Engineer: The target is single-stranded DNA-binding protein from Candidatus Saccharibacteria.

Target sequence: MARGFSKAIITGNVVRDPELRATSGGTQVCSFSVAVNYNYVQNGEKKEQVSYINCSAWGKAGEVIAQYAKKGTGILVSGRLSQRAFEDKTGAKRSATEIVVEDFNFLGGASEGSSSRSFASSSNDESADIIPDDIPDEPIDLSEVPF

Starting minibinder: GPPPRLLTVDQMDRRLMRLMAEYRADATVVLPADEDGILTVTLPKPGGRRKRFVSDEPDAVMPERDFEAFERELERFMLEQIRLARAQ

Predicted structure:
């Protein structure tokens, strides 16, 4: 018997000040992205690759993140992966993956030192309303991450 | 021998959050399950290997022994990230 689930846990730094918005139904959602650096050596040279991981936090989690996180804030995010298909401006089929936040911790880097401000948030089904105008240029696809 | 203790997704999540917060190294861990309930734990690096863990439990569990091996791999990965970030 097959059961589907997904969980992603990331650590990195918030890309820009998170934005809190309300859906048409009045539910609060915070959209933000996390920069995750990967350092490696290739041909004797140190190299760095950065992944930008889109996140959405609903309800109270979204309010707290929007209130306390800002550009550069260190953050740990744990949540489920949500993937949607879409067609870009050129007509090519694309997919976008984001983490729907279930738990998080601030790791410092912007205003406060690390704190264990974690709480669960699972109060919403309406992820289709979560994309504000200020989203980074392209969605980040977690399936690109090597293993 | 006795059957290995199994960890649930929530137990794995808690332990990974604690471990990853401790090192403050940038990292990504993904716990996908496929249609057969097989858990794949992925480390984000070029040329890295996927670690497959087979579970026949309905709640996407993993033997604790296998998860502990992954935790050690993740710790080594995060230490290397710190070392490389400090180089130069």
């Amino acid at each position: 018997m097959a059961r589907g689930f997904s969980k992603a846990i990331i650590t990195g730094n918030v890309v820009r000040d998170p934005e809190l918005r309300a859906t048409s139904g009045g539910t609060q959602v915070c959209s933000f992205s996390v920069a995750v650096n990967y350092n490696y050596v290739q041909n004797g040279e140190k190299k760095e690759q950065v992944s930008y991981i889109n996140c959405s936090a609903w309800g109270k989690a979204g309010e707290v993140i929007a209130q306390y996180a800002k550009k550069g804030t260190g953050i740990l995010v744990s949540g489920r992966l949500s993937q949607r298909a879409f067609e870009d401006k050129t007509g090519a089929k694309r997919s976008a993956t984001e983490i729907v936040v279930e738990d998080f911790n601030f790791l410092g880097g912007a205003s406060e030192g690390s704190s264990s401000r974690s709480f669960a948030s699972s109060s919403n089904d309406e992820s289709a309303d979560i994309i504000p105008d200020d989203i980074p240029d392209e969605p980040i696809d977690l399936s690109e991450v090597p293993f | 021998g006795p059957p290995p203790r199994l960890l649930t997704v929530d137990q794995m999540d808690r332990r990974l959050m604690r471990l990853m917060a401790e090192y403050r190294a940038d990292a990504t861990v993904v716990l996908p399950a496929d249609e057969d309930g097989i858990l794949t734990v992925t480390l984000p690096k070029p040329g890295g290997r996927r670690k497959r863990f087979v579970s026949d439990e309905p709640d996407a569990v993993m033997p604790e022994r296998d998860f502990e091996a992954f935790e050690r791999e993740l710790e080594r990965f995060m230490l290397e990230q710190i070392r490389l970030a400090r180089a130069q």

Analyst: Every structure and outcome here is computed, and none comes from a measurement.

Engineer: Would A21L/E22R/K51R in the binder count as affinity maturation?

Analyst: Yes, predicted affinity rises sharply, making this the running best. In helix 1, A21 only grazes target L76 and L107, whereas leucine rests against L76 and N105, plausibly filling space alanine cannot. Binder R22 brushes target I131, P132 and I135, while position 51 makes no lasting contact. The binder also shifts, and no single mutation can take the credit.

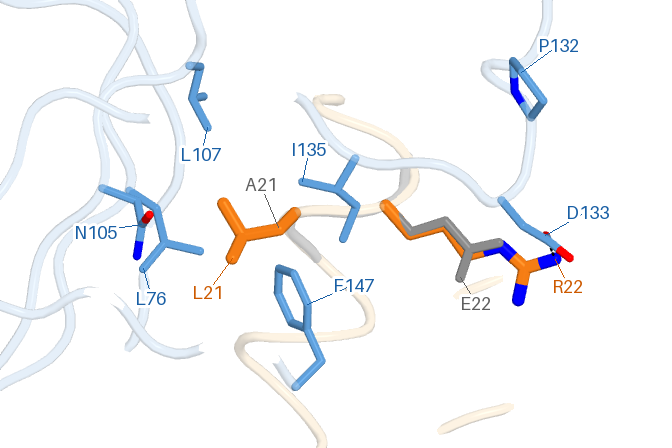
A21L/E22R near target L76, N105 and P132, with old side chains gray, new ones orange and target residues blue. Throughout, dashed lines are the polar contacts of just the one model drawn; the text counts only contacts that most of the models share.

Engineer: If the binder carried D13E/D26N/P46A, would binding get stronger?

Analyst: No, it is predicted to weaken greatly, so the candidate is dropped. Beforehand, binder D13 forms a salt bridge with target K7, D26 hydrogen-bonds to the target's N37 backbone, and P46 leans on target Y38. The mutant cannot be placed reliably, leaving the cause unclear.

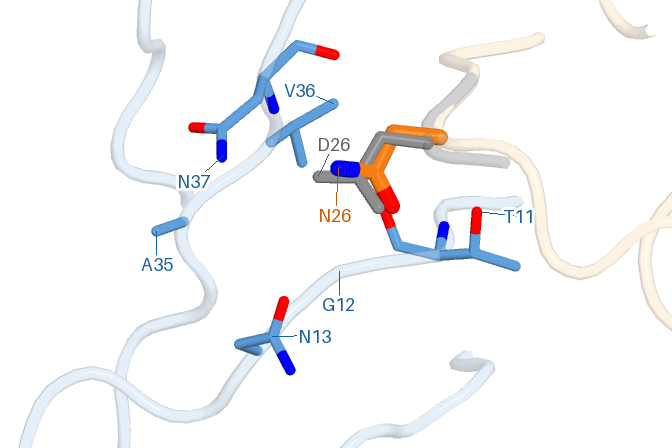
D26N beside target T11, V36 and N37.

Engineer: Does L21A/R22E/R65A retain less affinity than the running best?

Analyst: Yes, far less by prediction, so L21 and R22 stay. Alanine gives up leucine's packing against target L76 and N105, and hydrogen bonds to target L107 and K46 vanish as the binder moves. This fits a need for bulk at binder position 21, though R22's light contacts go too, and R65A, away from the interface, could contribute.

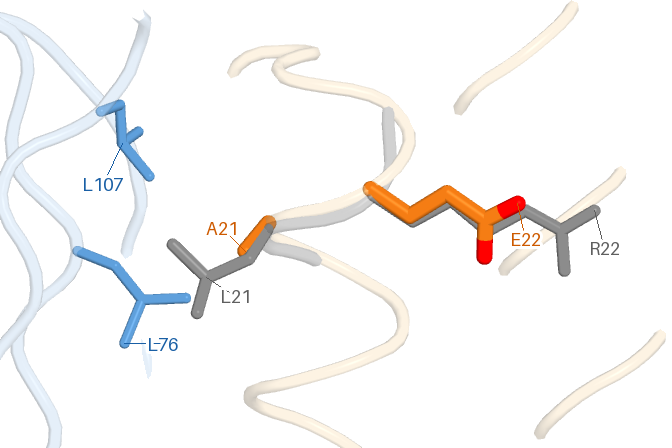
L21A/R22E near target L76 and L107.

Engineer: Does P44Y match, exceed or fall short of the running best?

Analyst: It exceeds it in predicted binding and is carried forward. The strand 2 proline hardly reaches target Y38, while tyrosine lies against target I140 and L142, whose greasy side chains probably suit its ring. The repositioned binder also gains a hydrogen bond from its G47 backbone to target Q49.

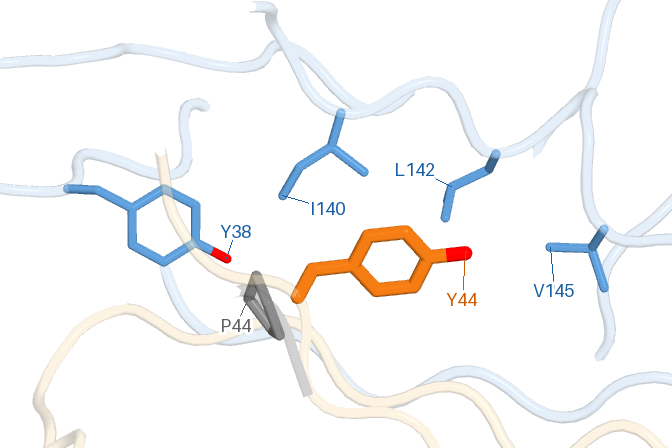
P44Y with target Y38, I140 and L142.

Engineer: Is A60V an improvement?

Analyst: No, it is a predicted regression, and alanine stays. This loop position trades target F5 for M1 and A2. The binder moves, losing Y44's packing and the G47 hydrogen bond, so the branched side chain may cost contacts elsewhere.

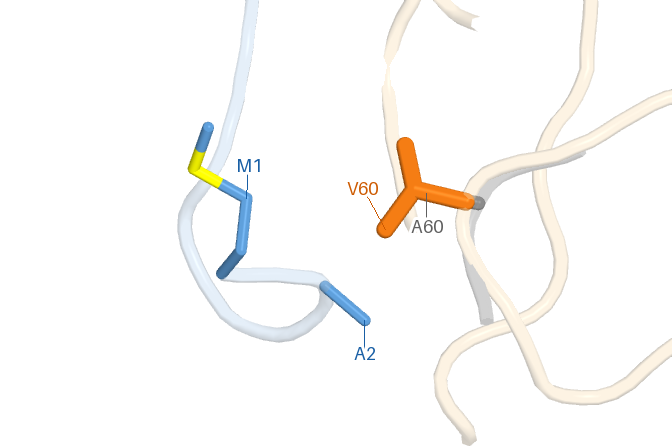
A60V beside target M1 and A2.

Engineer: Following D26E, how does the binder compare with the running best?

Analyst: Modelled binding is far worse, so D26 remains. This loop aspartate nestles against target V36 and N37 and hydrogen-bonds to the N37 backbone. Glutamate yields no dependable pose. Since the charge is unchanged, its extra length is the likely problem.

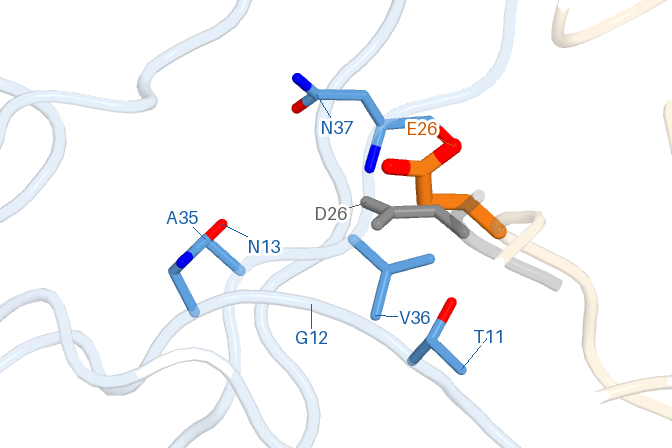
D26E near target T11, V36 and N37.

Engineer: Would D26N alone mature affinity?

Analyst: No, predicted affinity stays flat, and aspartate is kept. Asparagine preserves the hydrogen bond to target N37, though local packing lapses, as does that of binder R24 against target L107. Length seems to matter more than charge here, and D26N by itself probably does not explain the D13E/D26N/P46A result.

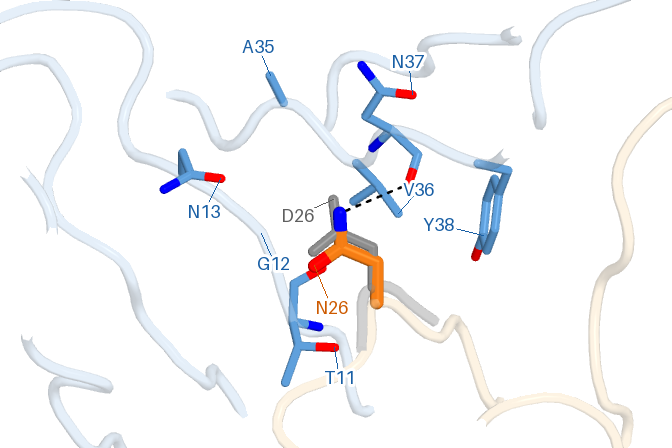
D26N with target V36, N37 and Y38.

Engineer: Would I82M strengthen binding?

Analyst: No, computed binding weakens greatly, so it is discarded. Neither side chain at this helix 2 position holds a target contact. The binder shifts, and its R24 and Y44 lose packing, but the contacts do not reveal why.

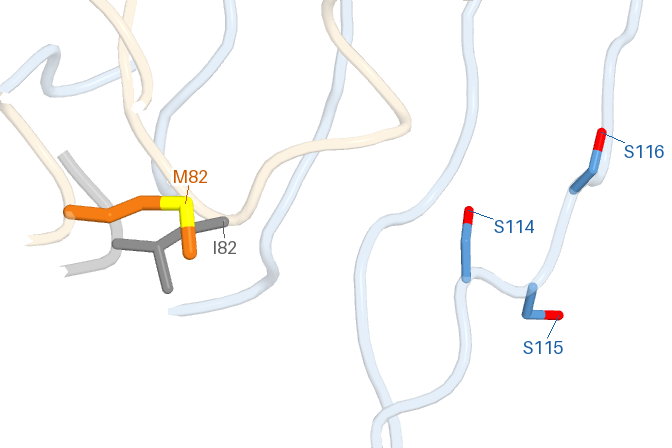
I82M with target S114, S115 and S116.

Engineer: Does D13E/T28I/P32E hold less affinity than the running best?

Analyst: No, it is predicted to hold more and becomes the running best. Binder E13 keeps the salt bridge to target K7 and reaches I9, but loses the hydrogen bond to target S78 and sits near the like charge of E102 instead of D103. In strand 1, I28 adds target V36 to its I10 contact, plausibly suiting that hydrophobic patch. Binder position 32 exchanges packing against target V145 for a hydrogen bond with S6. The pose also changes, and the contributions cannot be separated.

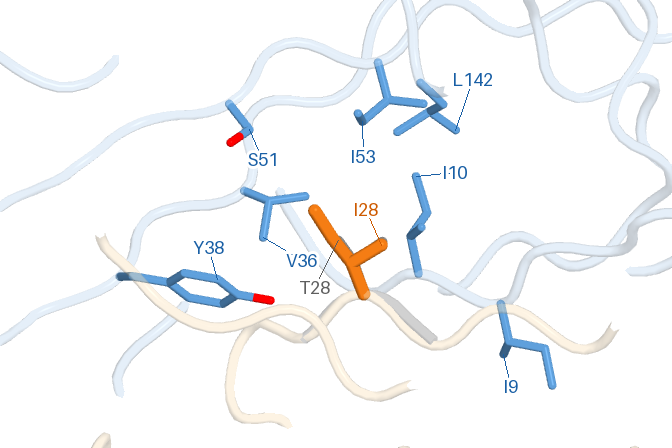
T28I among target I10, V36 and Y38.

Engineer: Does L39A/R50Q/I82V exceed, match or trail the running best?

Analyst: It matches it in predicted binding and is not adopted. Binder L39 and R50 surrender only glancing contacts, with target F5 and with P146 and F147 respectively, so there is probably little to lose. Binder position 82 still has no stable partner.

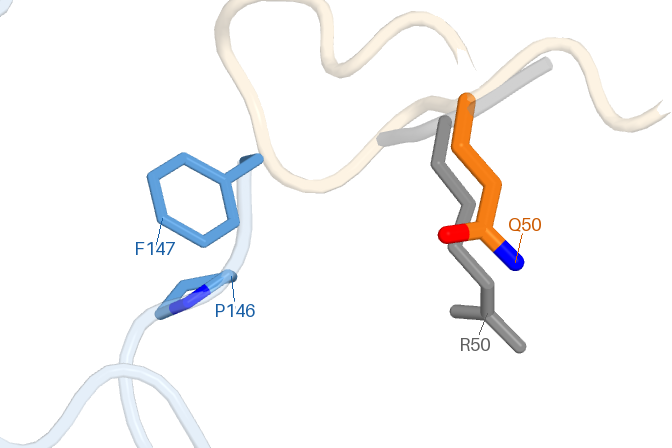
R50Q near target P146 and F147.

Engineer: Does K45Y/G47V/R50L improve binding?

Analyst: No, modelled binding is neither better nor worse, so the running best stands. Binder Y45 meets target I130, and V47 adds packing against target Y40 while keeping its backbone bond to Q49. Binder L50 has no lasting contact. Added hydrophobic contact apparently need not bring a net gain.

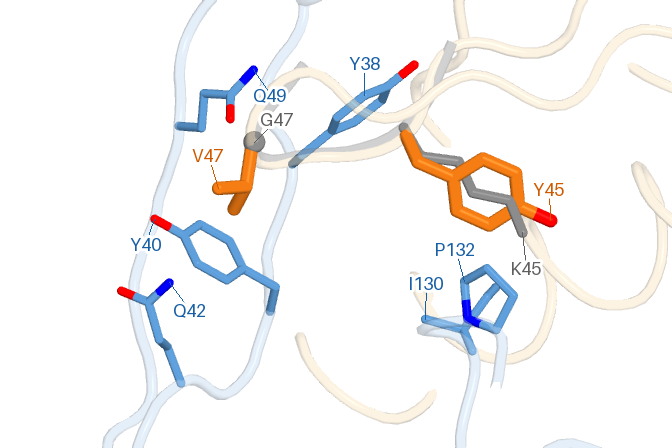
K45Y/G47V with target Y40, Q49 and I130.

Engineer: How does the binder compare after A25E/I28L/A85K?

Analyst: It is expected to bind comparably, and nothing carries forward. Binder position 25 bonds to target T11 through its backbone, which may explain its tolerance. Leucine at 28 keeps target I10 but loses V36, while lysine at 85 settles against target N39.

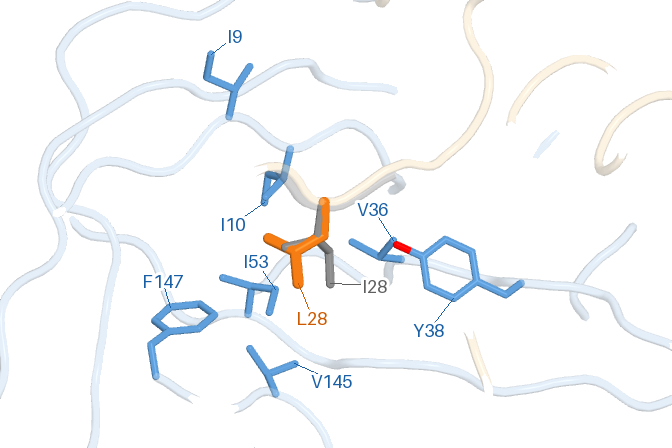
I28L among target I10, V36 and Y38.

Engineer: Is R24G/R50E/I82A affinity-maturing?

Analyst: No, computed affinity is level, so the running best stays. Glycine removes binder R24's hydrogen bond and packing with target L107, and neither E50 nor A82 engages the target. New contacts with target R3, F5 and I9 may compensate.

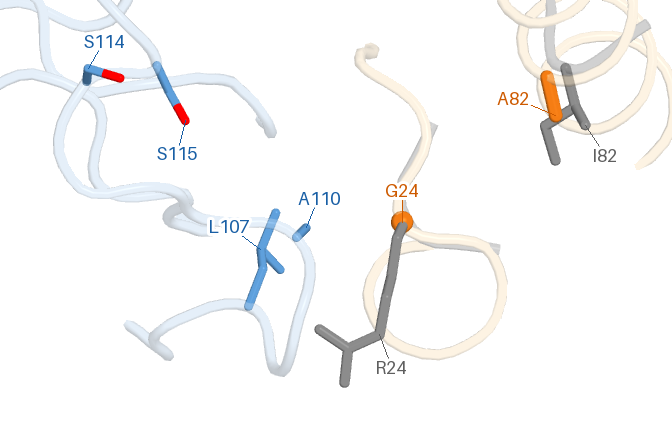
R24G/I82A with target L107, S114 and S115.

Engineer: With V9S/E13Q/A85D, would binding get stronger?

Analyst: No, it is predicted to stay about the same, and the candidate is set aside. Serine still touches target F5, and aspartate only skims target N39 and K46. Glutamine swaps the salt bridge with target K7 for a hydrogen bond to S78 and removes a negative charge near E102, perhaps an even trade.

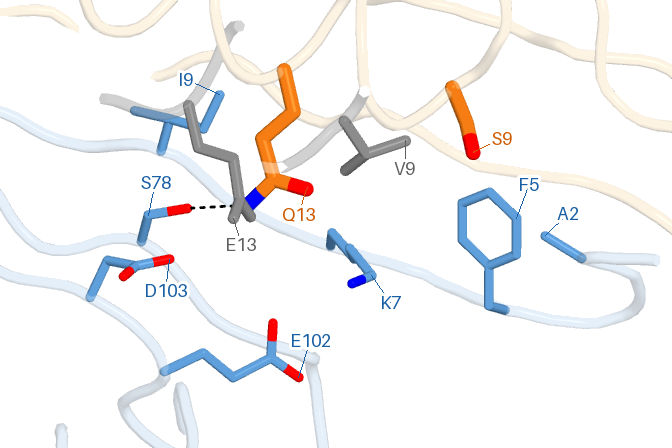
V9S/E13Q near target F5, K7 and S78.

Engineer: Does R50F/Q81F/A85L retain less affinity?

Analyst: No, predicted affinity is similar, leaving the running best in place. Binder F50 finds target I140, and L85 just brushes target N39. Phenylalanine at 81 stays against target N39 but loses glutamine's hydrogen bond there and its contact with target Y38. Gains and losses may cancel.

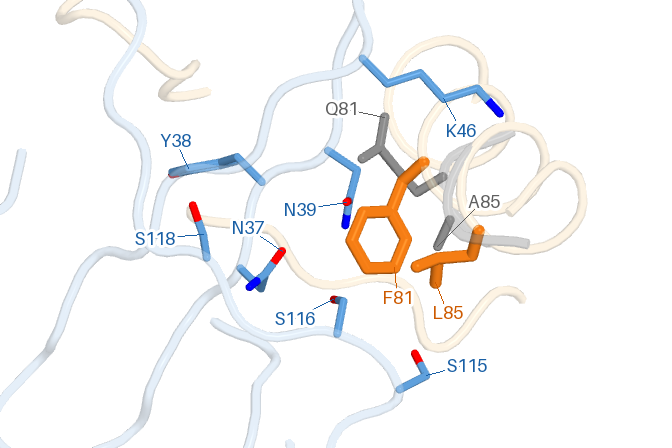
Q81F/A85L beside target Y38, N39 and K46.

Engineer: Does Q81M retain, exceed or fall short of the running best's binding?

Analyst: It retains it in the prediction, and glutamine stays. Methionine covers the same target residues, Y38 and N39, without the hydrogen bond to the N39 backbone, suggesting that bond is dispensable.

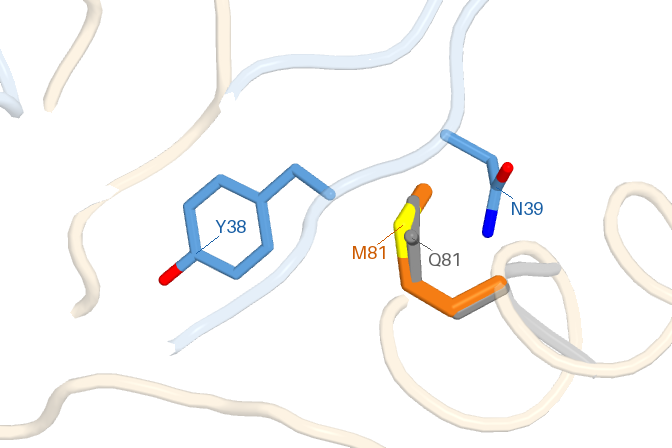
Q81M against target Y38 and N39.

Engineer: Which design is best overall?

Analyst: The one carrying D13E/A21L/E22R/T28I/P32E/P44Y/K51R. It is predicted to bind far better than the start, with a confidently modelled interface.

Final sequence: GPPPRLLTVDQMERRLMRLMLRYRADAIVVLEADEDGILTVTLYKPGGRRRRFVSDEPDAVMPERDFEAFERELERFMLEQIRLARAQ

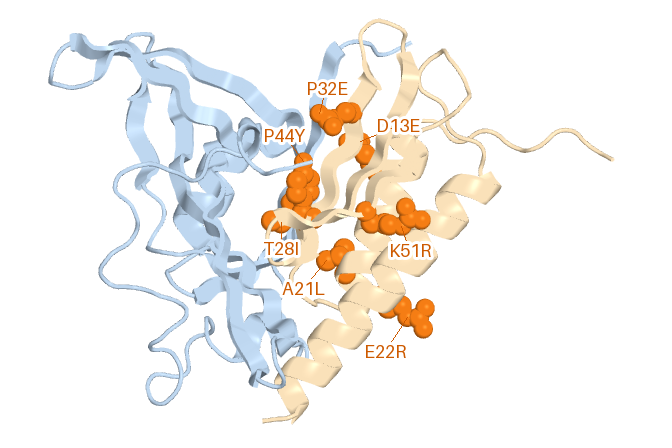
The final complex, with the target pale blue, the binder pale orange and side chains that differ from the start as orange spheres.

Engineer: What does this target want from a binder?

Analyst: The predictions favor a binder strand, spanning A27 to D34, whose backbone pairs with target T11, I9, K7, F5 and G4. Alongside it, hydrophobic binder residues L16, M17, M20 and L21 cover the target surface around I9 and L76. They also favor tyrosine at binder position 44, the only gain traced to a single mutation. Leucine at 21, isoleucine at 28 and a hydrogen-bonding glutamate at 32 are supported only as parts of combinations.

Binder position 26 appears to need a short polar side chain, aspartate or asparagine, to meet the target's N37 backbone. Positions 50, 81 and 85 on the binder accept varied chemistry, and its salt bridge to target K7 looks replaceable. The predictions argue against glutamate at 26, valine at 60 and methionine at 82, although smaller residues at 82 are tolerated in combinations.